# Editing a nanobody against a SnoaL-like domain protein

The target is a SnoaL-like domain protein from an unclassified Amycolatopsis.

Target sequence: METVAEQFNARINAHDLTGLGRLMSDDHRFVDTGGNVVAGKRACLAAWSEFFVAFPEYRNVVDSVTTEGSRISITGHSICPGHPALEGPARWTAVISADELVAEWHVQQG

Starting nanobody, numbered sequentially along the chain: QVQLVESGGGLVQVGGSLRLSCVVSGSLFRFAGMGWYRQAPGKRREMVADITNSGSTKYAGSVKGRFTISRDNAKKTSYLQMNNVKPEDTGVYYCRLTFPPYYWGQGTQVTVSS

The two are predicted to dock like this:
């Protein structure tokens, strides 16, 4: 069974803004390894839209998935041909809301 | 394509000041946090300062009180004001975007001389 975090990552790889929006809670947050935050579903979707335009070959490769309560961690790496600064090992942690939406998507170096 | 261009590096005397700039081309600037990292010879790249798209800041302990990060969203630019510089501030300073994944500039050299 595919977790909601895996579904969210699949929408990133498909560059599917509508699908991402359907999986986001209204108070959705994107968090990086430095603690910088893009707050709010609309702001996050706009940022993803501009990211997909800028990097149309970007995708995340999943190696493993761990679930602990409302947190789902995905370990893997990112690929973007021609952009080695965007590639490498990563961990993505999703915080899942009570209604099974992604409330937070946190990117960490793997 | 997104590009980050750092400038303002160079030679500065101990106790002096220097202002670094990072101009972001492309469309992501308004959503991304911006940050500065540095790498001294033989050391790993370390965080210096971060600023969120809303203006909240975070600093490494070694630079707090001496360095100030700021951003001008109209100019798509982040600044690092370096005051009272020390020899340990020598290194290559890199600008980065925080919206995923990390994206780094080419760096600008800062050399602190006695």
């Amino acid at each position: 069974m595919e977790t909601v975090a895996e579904q969210f990552n699949a929408r990133i790889n498909a560059h599917d803004l509508t699908g991402l929006g359907r999986l986001m809670s209204d108070d959705h947050r994107f968090v990086d390894t430095g603690g910088n935050v893009v707050a709010g579903k609309r702001a996050c979707l706009a940022a993803w839209s501009e990211f997909f335009v800028a990097f149309p070959e970007y995708r995340n490769v999943v190696d493993s998935v761990t679930t602990e309560g409302s947190r789902i961690s995905i370990t893997g790496h990112s690929i973007c041909p021609g952009h080695p600064a965007l590639e490498g090992p990563a961990r993505w942690t999703a915080v899942i809301s009570a209604d099974e939406l992604v409330a937070e998507w946190h990117v960490q170096q793997g | 394509q997104v590009q980050l261009v750092e400038s303002g590096g160079g030679l500065v005397q101990v106790g002096g000041s220097l202002r670094l700039s990072c101009v972001v081309s492309g469309s992501l600037f308004r959503f991304a946090g911006m940050g500065w990292y540095r790498q001294a010879p033989g050391k790993r790249r370390e965080m210096v300062a971060d600023i969120t798209n809303s203006g909240s800041t975070k600093y490494a302990g070694s630079v707090k009180g001496r360095f100030t990060i700021s951003r001008d969203n109209a100019k798509k630019t982040s600044y690092l004001q370096m005051n009272n510089v020390k020899p340990e501030d020598t290194g290559v300073y890199y600008c980065r975007l925080t919206f995923p994944p990390y994206y780094w500039g080419q760096g600008t050299q800062v050399t602190v001389s006695s």

All structures and binding effects here come from computation, not measurement.

## 1. p.Pro101Tyr

Is p.Pro101Tyr a weaker or stronger partner for the target? Much stronger, the prediction says, and it becomes the running best. In CDR3, proline rests against target Phe51, Tyr58 and Leu86. Tyrosine keeps the Leu86 contact, reaches target Ala90, Val107 and Gln109, and hydrogen-bonds to Tyr58 and Ser78. A ring with a polar tip seems to suit this partly greasy, partly polar pocket.

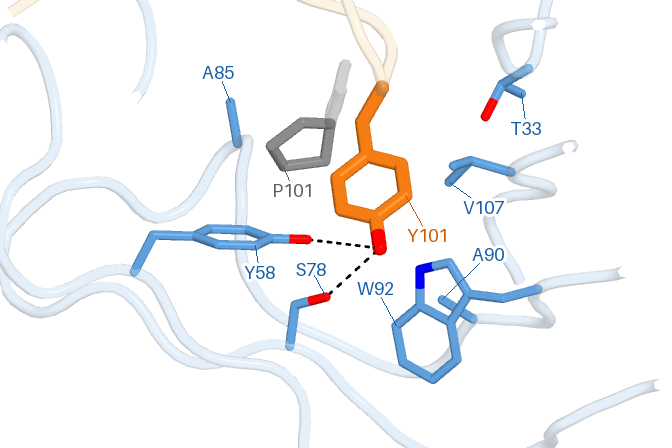
Position 101 in p.Pro101Tyr, with the old side chain gray, the new one orange, and target residues including Tyr58, Ser78 and Val107 blue. Throughout, dashed lines are the polar contacts of just the one model drawn; the text goes by what most predictions agree on, which may be fewer bonds.

## 2. p.Arg30Ser/p.Ser54Asp/p.Tyr101Pro

Would p.Arg30Ser/p.Ser54Asp/p.Tyr101Pro compromise the binder's hold? Yes, severely in the prediction, and no reliable pose emerges. The edits remove CDR1's salt bridge to target Glu50 and the hydrogen-bonding tyrosine, while Ser54 in CDR2 has no stable contact to lose. Reversing the previous gain probably matters, though the effects cannot be separated.

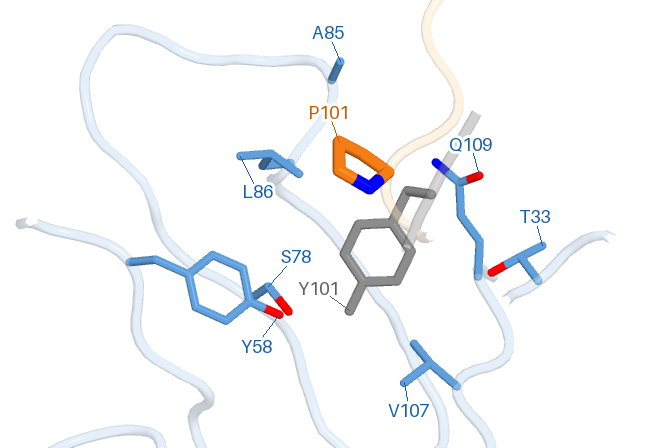
The p.Tyr101Pro edit, overlaid on the earlier pose beside target Tyr58, Ser78 and Leu86.

## 3. p.Gly33His

Relative to the running best, does p.Gly33His bind more tightly or loosely? Far more loosely, as modelled. This CDR1 glycine only grazes target Asp32 and Asn36. Histidine hydrogen-bonds to Asn36, but binder Asn53 and Pro100 lose their backbone bonds to target Asn36 and Thr33. The added bulk probably displaces its neighbors.

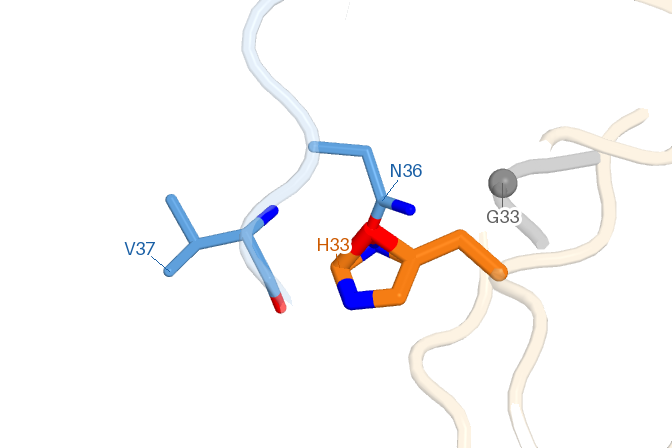
The p.Gly33His edit beside target Asn36 and Val37.

## 4. p.Tyr101Phe

What does p.Tyr101Phe do to the interaction? It is predicted to loosen it. Phenylalanine lies against much the same target residues but, lacking a hydroxyl, cannot hydrogen-bond to Tyr58 and Ser78. Those bonds appear to be part of tyrosine's advantage.

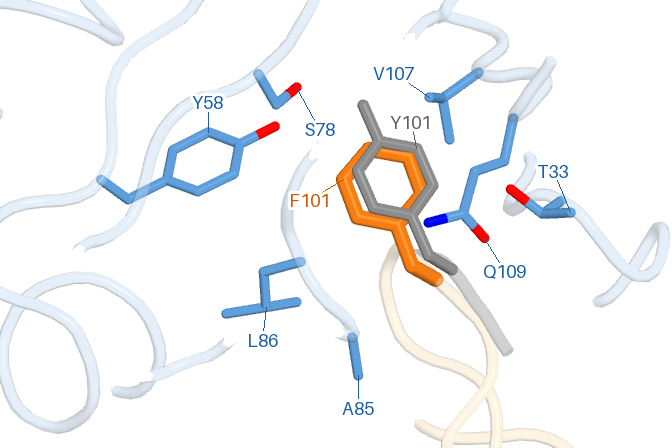
The p.Tyr101Phe edit among target Tyr58, Ser78, Leu86 and Val107.

## 5. p.Tyr101Leu

Before p.Tyr101Leu goes on an order sheet, does it hurt binding? Yes, predicted binding suffers, so Tyr101 stays. Leucine touches only target Leu86 and Val107 and makes neither hydrogen bond, and binder Arg30 loses its salt bridge too. The pocket seems to reward both reach and a polar tip.

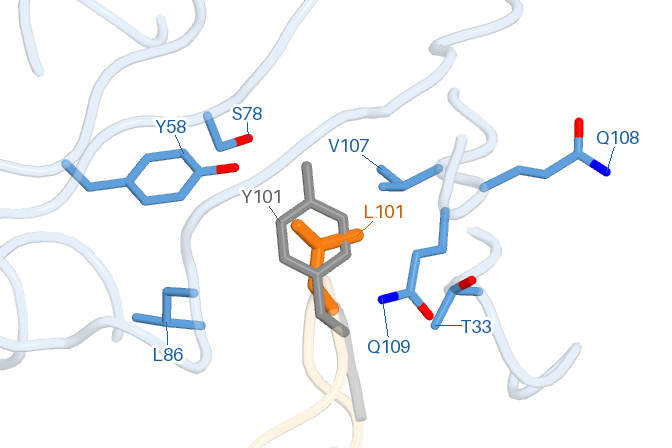
The p.Tyr101Leu edit near target Tyr58, Ser78, Leu86 and Val107.

## 6. p.Asn53Ser

Does p.Asn53Ser make a weaker or stronger partner? Stronger, by prediction, and it is carried forward. This CDR2 residue keeps its backbone bond to target Asn36 and its bond to the backbone of target Val37. Serine also trades packing against Asn36 for another hydrogen bond to it. A short polar group seems to fit this strand well, even though binder Pro100 loses its backbone bond to target Thr33.

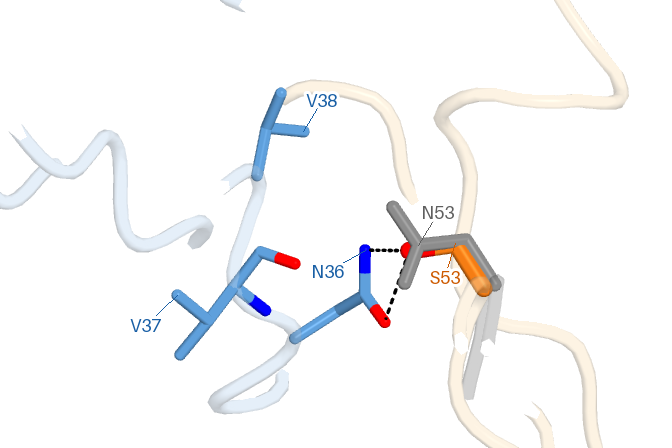
The p.Asn53Ser edit alongside target Asn36, Val37 and Val38.

## 7. p.Ala32Leu/p.Ser53Tyr/p.Phe99Ile

Is p.Ala32Leu/p.Ser53Tyr/p.Phe99Ile likely to weaken the grip? Yes, the computed loss is large, and the binder cannot be placed with confidence. Two small residues beside target Asn36 become bulky, and CDR3 loses the ring lying against target Phe30, Ala47 and Phe51. Crowding or poorer packing could be responsible, but no edit is isolated.

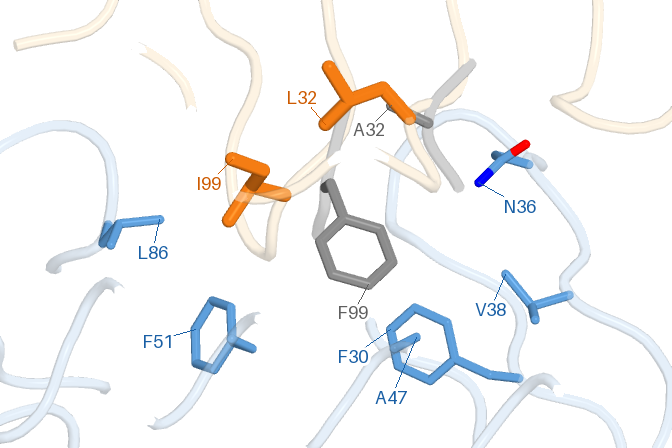
The p.Phe99Ile and p.Ala32Leu edits with target Phe30, Asn36, Ala47 and Phe51.

## 8. p.Arg30Ser/p.Ala32Ser/p.Ser54Asp

Is p.Arg30Ser/p.Ala32Ser/p.Ser54Asp tighter or looser than the running best? Much looser, the prediction indicates. Ser30 gives up the salt bridge to target Glu50, Ser32 merely brushes target Asn36 as alanine did, and Asp54 finds no lasting partner. The lost charge pair may contribute, but the contacts do not say which edit costs most.

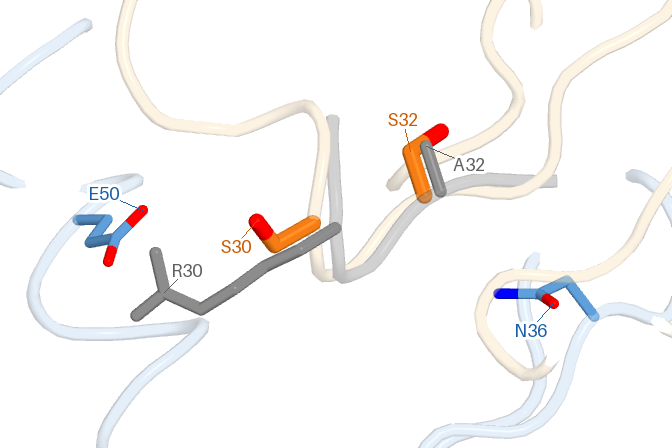
The p.Arg30Ser and p.Ala32Ser edits with target Asn36 and Glu50.

## 9. p.Arg30Leu

How does p.Arg30Leu affect the interaction? It loosens the modelled interaction. Uncharged leucine cannot pair with target Glu50 and makes no consistent contact. Binder Gln1, Val2 and Ser27 gain contacts with target Ala54, Phe55 and Glu50, respectively, but these apparently fail to make up for the salt bridge.

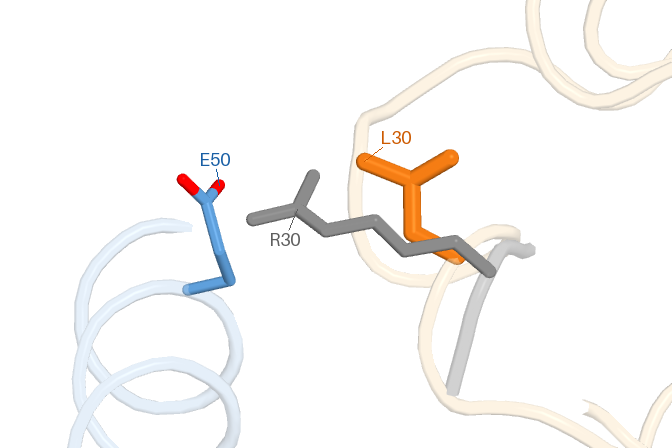
The p.Arg30Leu edit near target Glu50.

## 10. p.Arg30Met

Would ordering p.Arg30Met mean giving up binding strength? Yes, a great deal is expected to go. The salt bridge to target Glu50 disappears, and the binder adopts a different pose, with methionine against target Phe30, Ala47, Trp48 and Phe51. That hydrophobic patch normally accommodates CDR3, so these contacts probably replace a better arrangement.

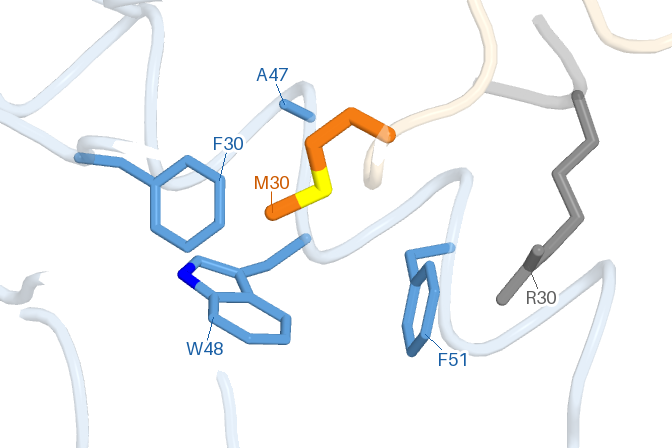
The p.Arg30Met edit, with the old binder overlaid on the new pose beside target Phe30, Ala47, Trp48 and Phe51.

## 11. p.Thr98Leu

Is the p.Thr98Leu mutant a weaker or stronger partner? Far weaker, as computed. In CDR3, threonine hydrogen-bonds to target Asp32. Leucine only presses against it, and binder Tyr102 loses touch with target Gly34. Covering a carboxylate with hydrocarbon while removing its bonding partner is probably costly.

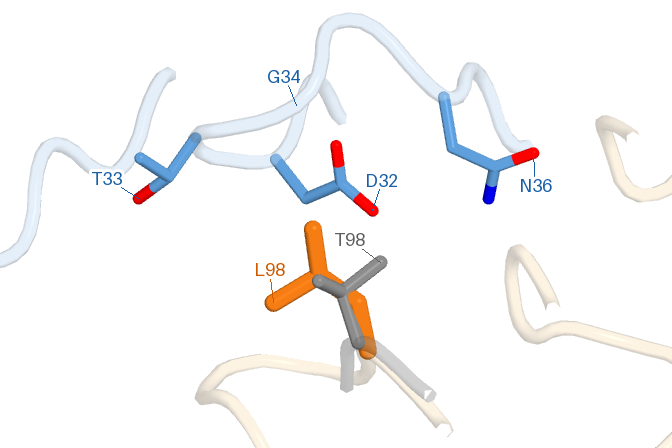
The p.Thr98Leu edit beside target Asp32, Thr33 and Gly34.

## 12. p.Arg30Leu/p.Thr98Ser/p.Tyr103Leu

Would p.Arg30Leu/p.Thr98Ser/p.Tyr103Leu compromise the hold? No, the hold is predicted to tighten, and this becomes the running best. Ser98 preserves the hydrogen bond to target Asp32. In CDR3, Leu103 keeps tyrosine's contact with target Leu86 and exchanges Ala85 for Phe55, a good chemical match for a nonpolar side chain.

Leu30 again forfeits the salt bridge, with the same new contacts from binder Gln1, Val2 and Ser27. Since that edit is unfavorable alone, the gain presumably depends on one or both CDR3 edits.

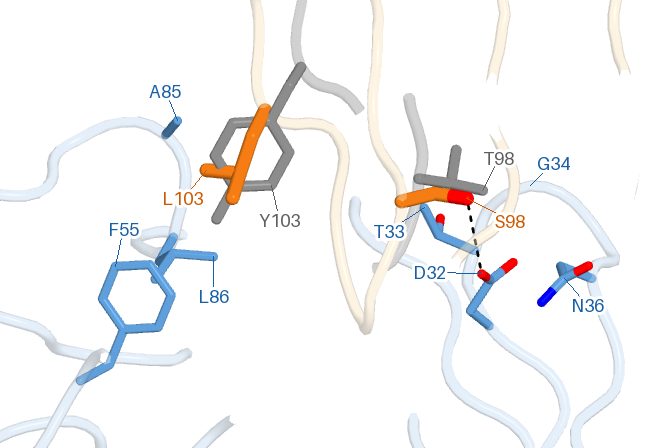
The p.Tyr103Leu and p.Thr98Ser edits with target Asp32, Phe55, Ala85 and Leu86.

## 13. p.Phe31Tyr/p.Ser53Met/p.Tyr101Phe

Compared with the running best, is p.Phe31Tyr/p.Ser53Met/p.Tyr101Phe tighter or looser? Far looser in the prediction. In CDR1, Tyr31 loses phenylalanine's backbone bond to target Asn36 and its contact with Val38. Met53 swaps serine's hydrogen bonds for packing against target Val38 and Ala43, and Phe101 cannot bond to target Tyr58 and Ser78. That last edit hurts alone in an earlier background, and the others may add to the loss.

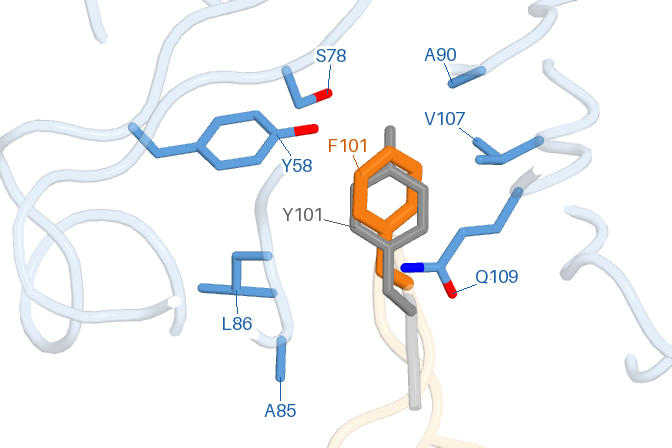
The p.Tyr101Phe edit with target Tyr58, Ser78, Ala90 and Gln109.

## 14. p.Ala32Tyr

What happens to the interaction with p.Ala32Tyr? It is expected to loosen sharply, and no dependable pose is found. The CDR1 alanine makes only glancing contact with target Asn36, but that need not mean there is room to grow. A large ring may crowd the interface or disturb the loop.

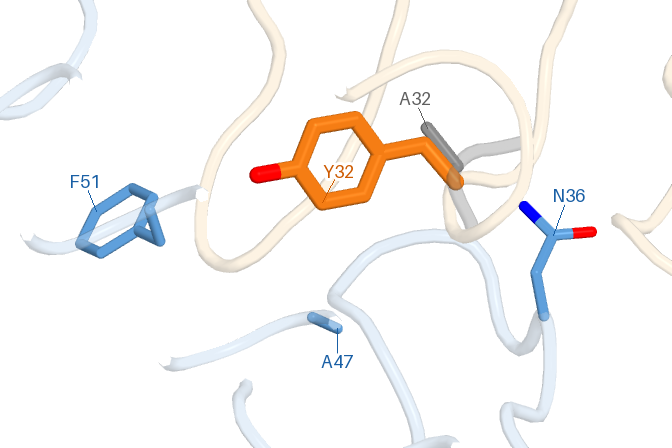
The p.Ala32Tyr edit near target Asn36, Ala47 and Phe51.

## 15. p.Phe99Met

If p.Phe99Met were ordered, would binding suffer? Yes, heavily by prediction, with no trustworthy placement of the binder. Phenylalanine nestles against target Phe30, Ala47, Trp48 and Phe51. Methionine is also hydrophobic, but its flexible chain probably cannot replace a flat ring in this aromatic cluster.

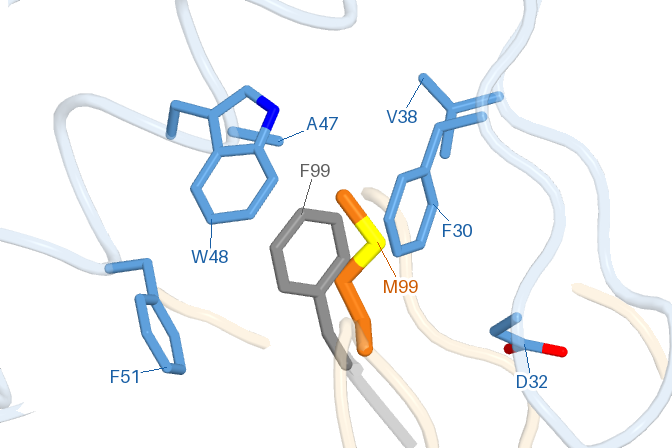
The p.Phe99Met edit among target Phe30, Ala47, Trp48 and Phe51.

## 16. p.Leu28Ile/p.Phe31Leu/p.Ser53Gln

Does p.Leu28Ile/p.Phe31Leu/p.Ser53Gln give a weaker or stronger partner? Much weaker, as modelled, and the pose is uncertain. The edits reshape the CDR1 leucine lying against target Glu50 and Phe51, remove the ring covering target Val38, Ala46 and Ala47, and lengthen the residue bonded to target Asn36 and Val37. Shape may matter even when polarity is conserved, though no single edit can be blamed.

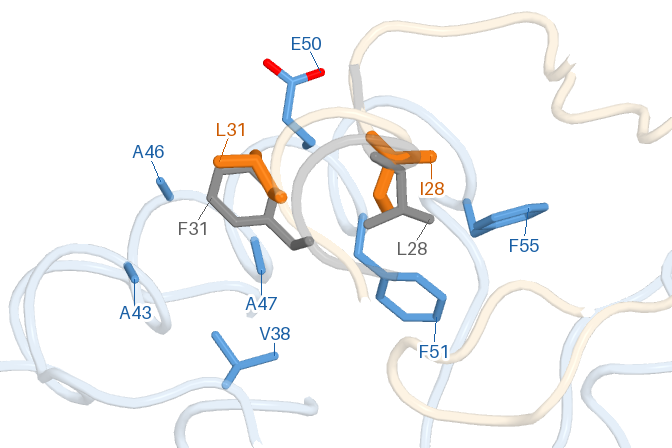
The p.Phe31Leu and p.Leu28Ile edits with target Val38, Ala46, Ala47, Glu50 and Phe51.

## What does this target want from a binder?

The best design overall is mutant 12, carrying p.Arg30Leu/p.Asn53Ser/p.Thr98Ser/p.Pro101Tyr/p.Tyr103Leu. It has a confidently modelled interface and is predicted to bind far better than the start.

Final sequence: QVQLVESGGGLVQVGGSLRLSCVVSGSLFLFAGMGWYRQAPGKRREMVADITSSGSTKYAGSVKGRFTISRDNAKKTSYLQMNNVKPEDTGVYYCRLSFPYYLWGQGTQVTVSS

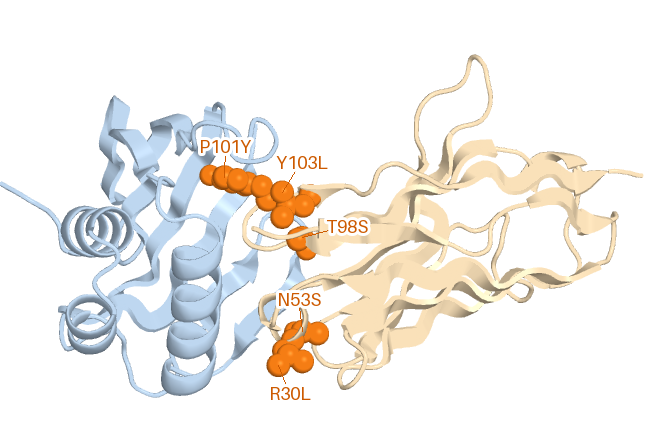
The whole final complex, with the target pale blue, the binder pale orange and side chains that differ from the start as orange spheres.

The predictions favor two aromatic anchors in CDR3: Tyr101, with its hydroxyl bonded to target Tyr58 and Ser78, and Phe99, set against target Phe30, Trp48 and Phe51. They also favor small hydroxyl-bearing residues facing the target's polar strands, at binder position 53 for Asn36 and Val37, and at 98 for Asp32.

Nonpolar binder residues complete the modelled interface, with Leu28 and Phe31 on the target helix and Leu103 against target Phe55 and Leu86, though none is tested alone. Arg30's salt bridge to target Glu50 appears useful but not essential, since the best design lacks it.

The predictions argue against bulk at binder positions 32 and 33, a greasy side chain at 98, methionine at 30, and losing the ring at 99 or the hydroxyl at 101.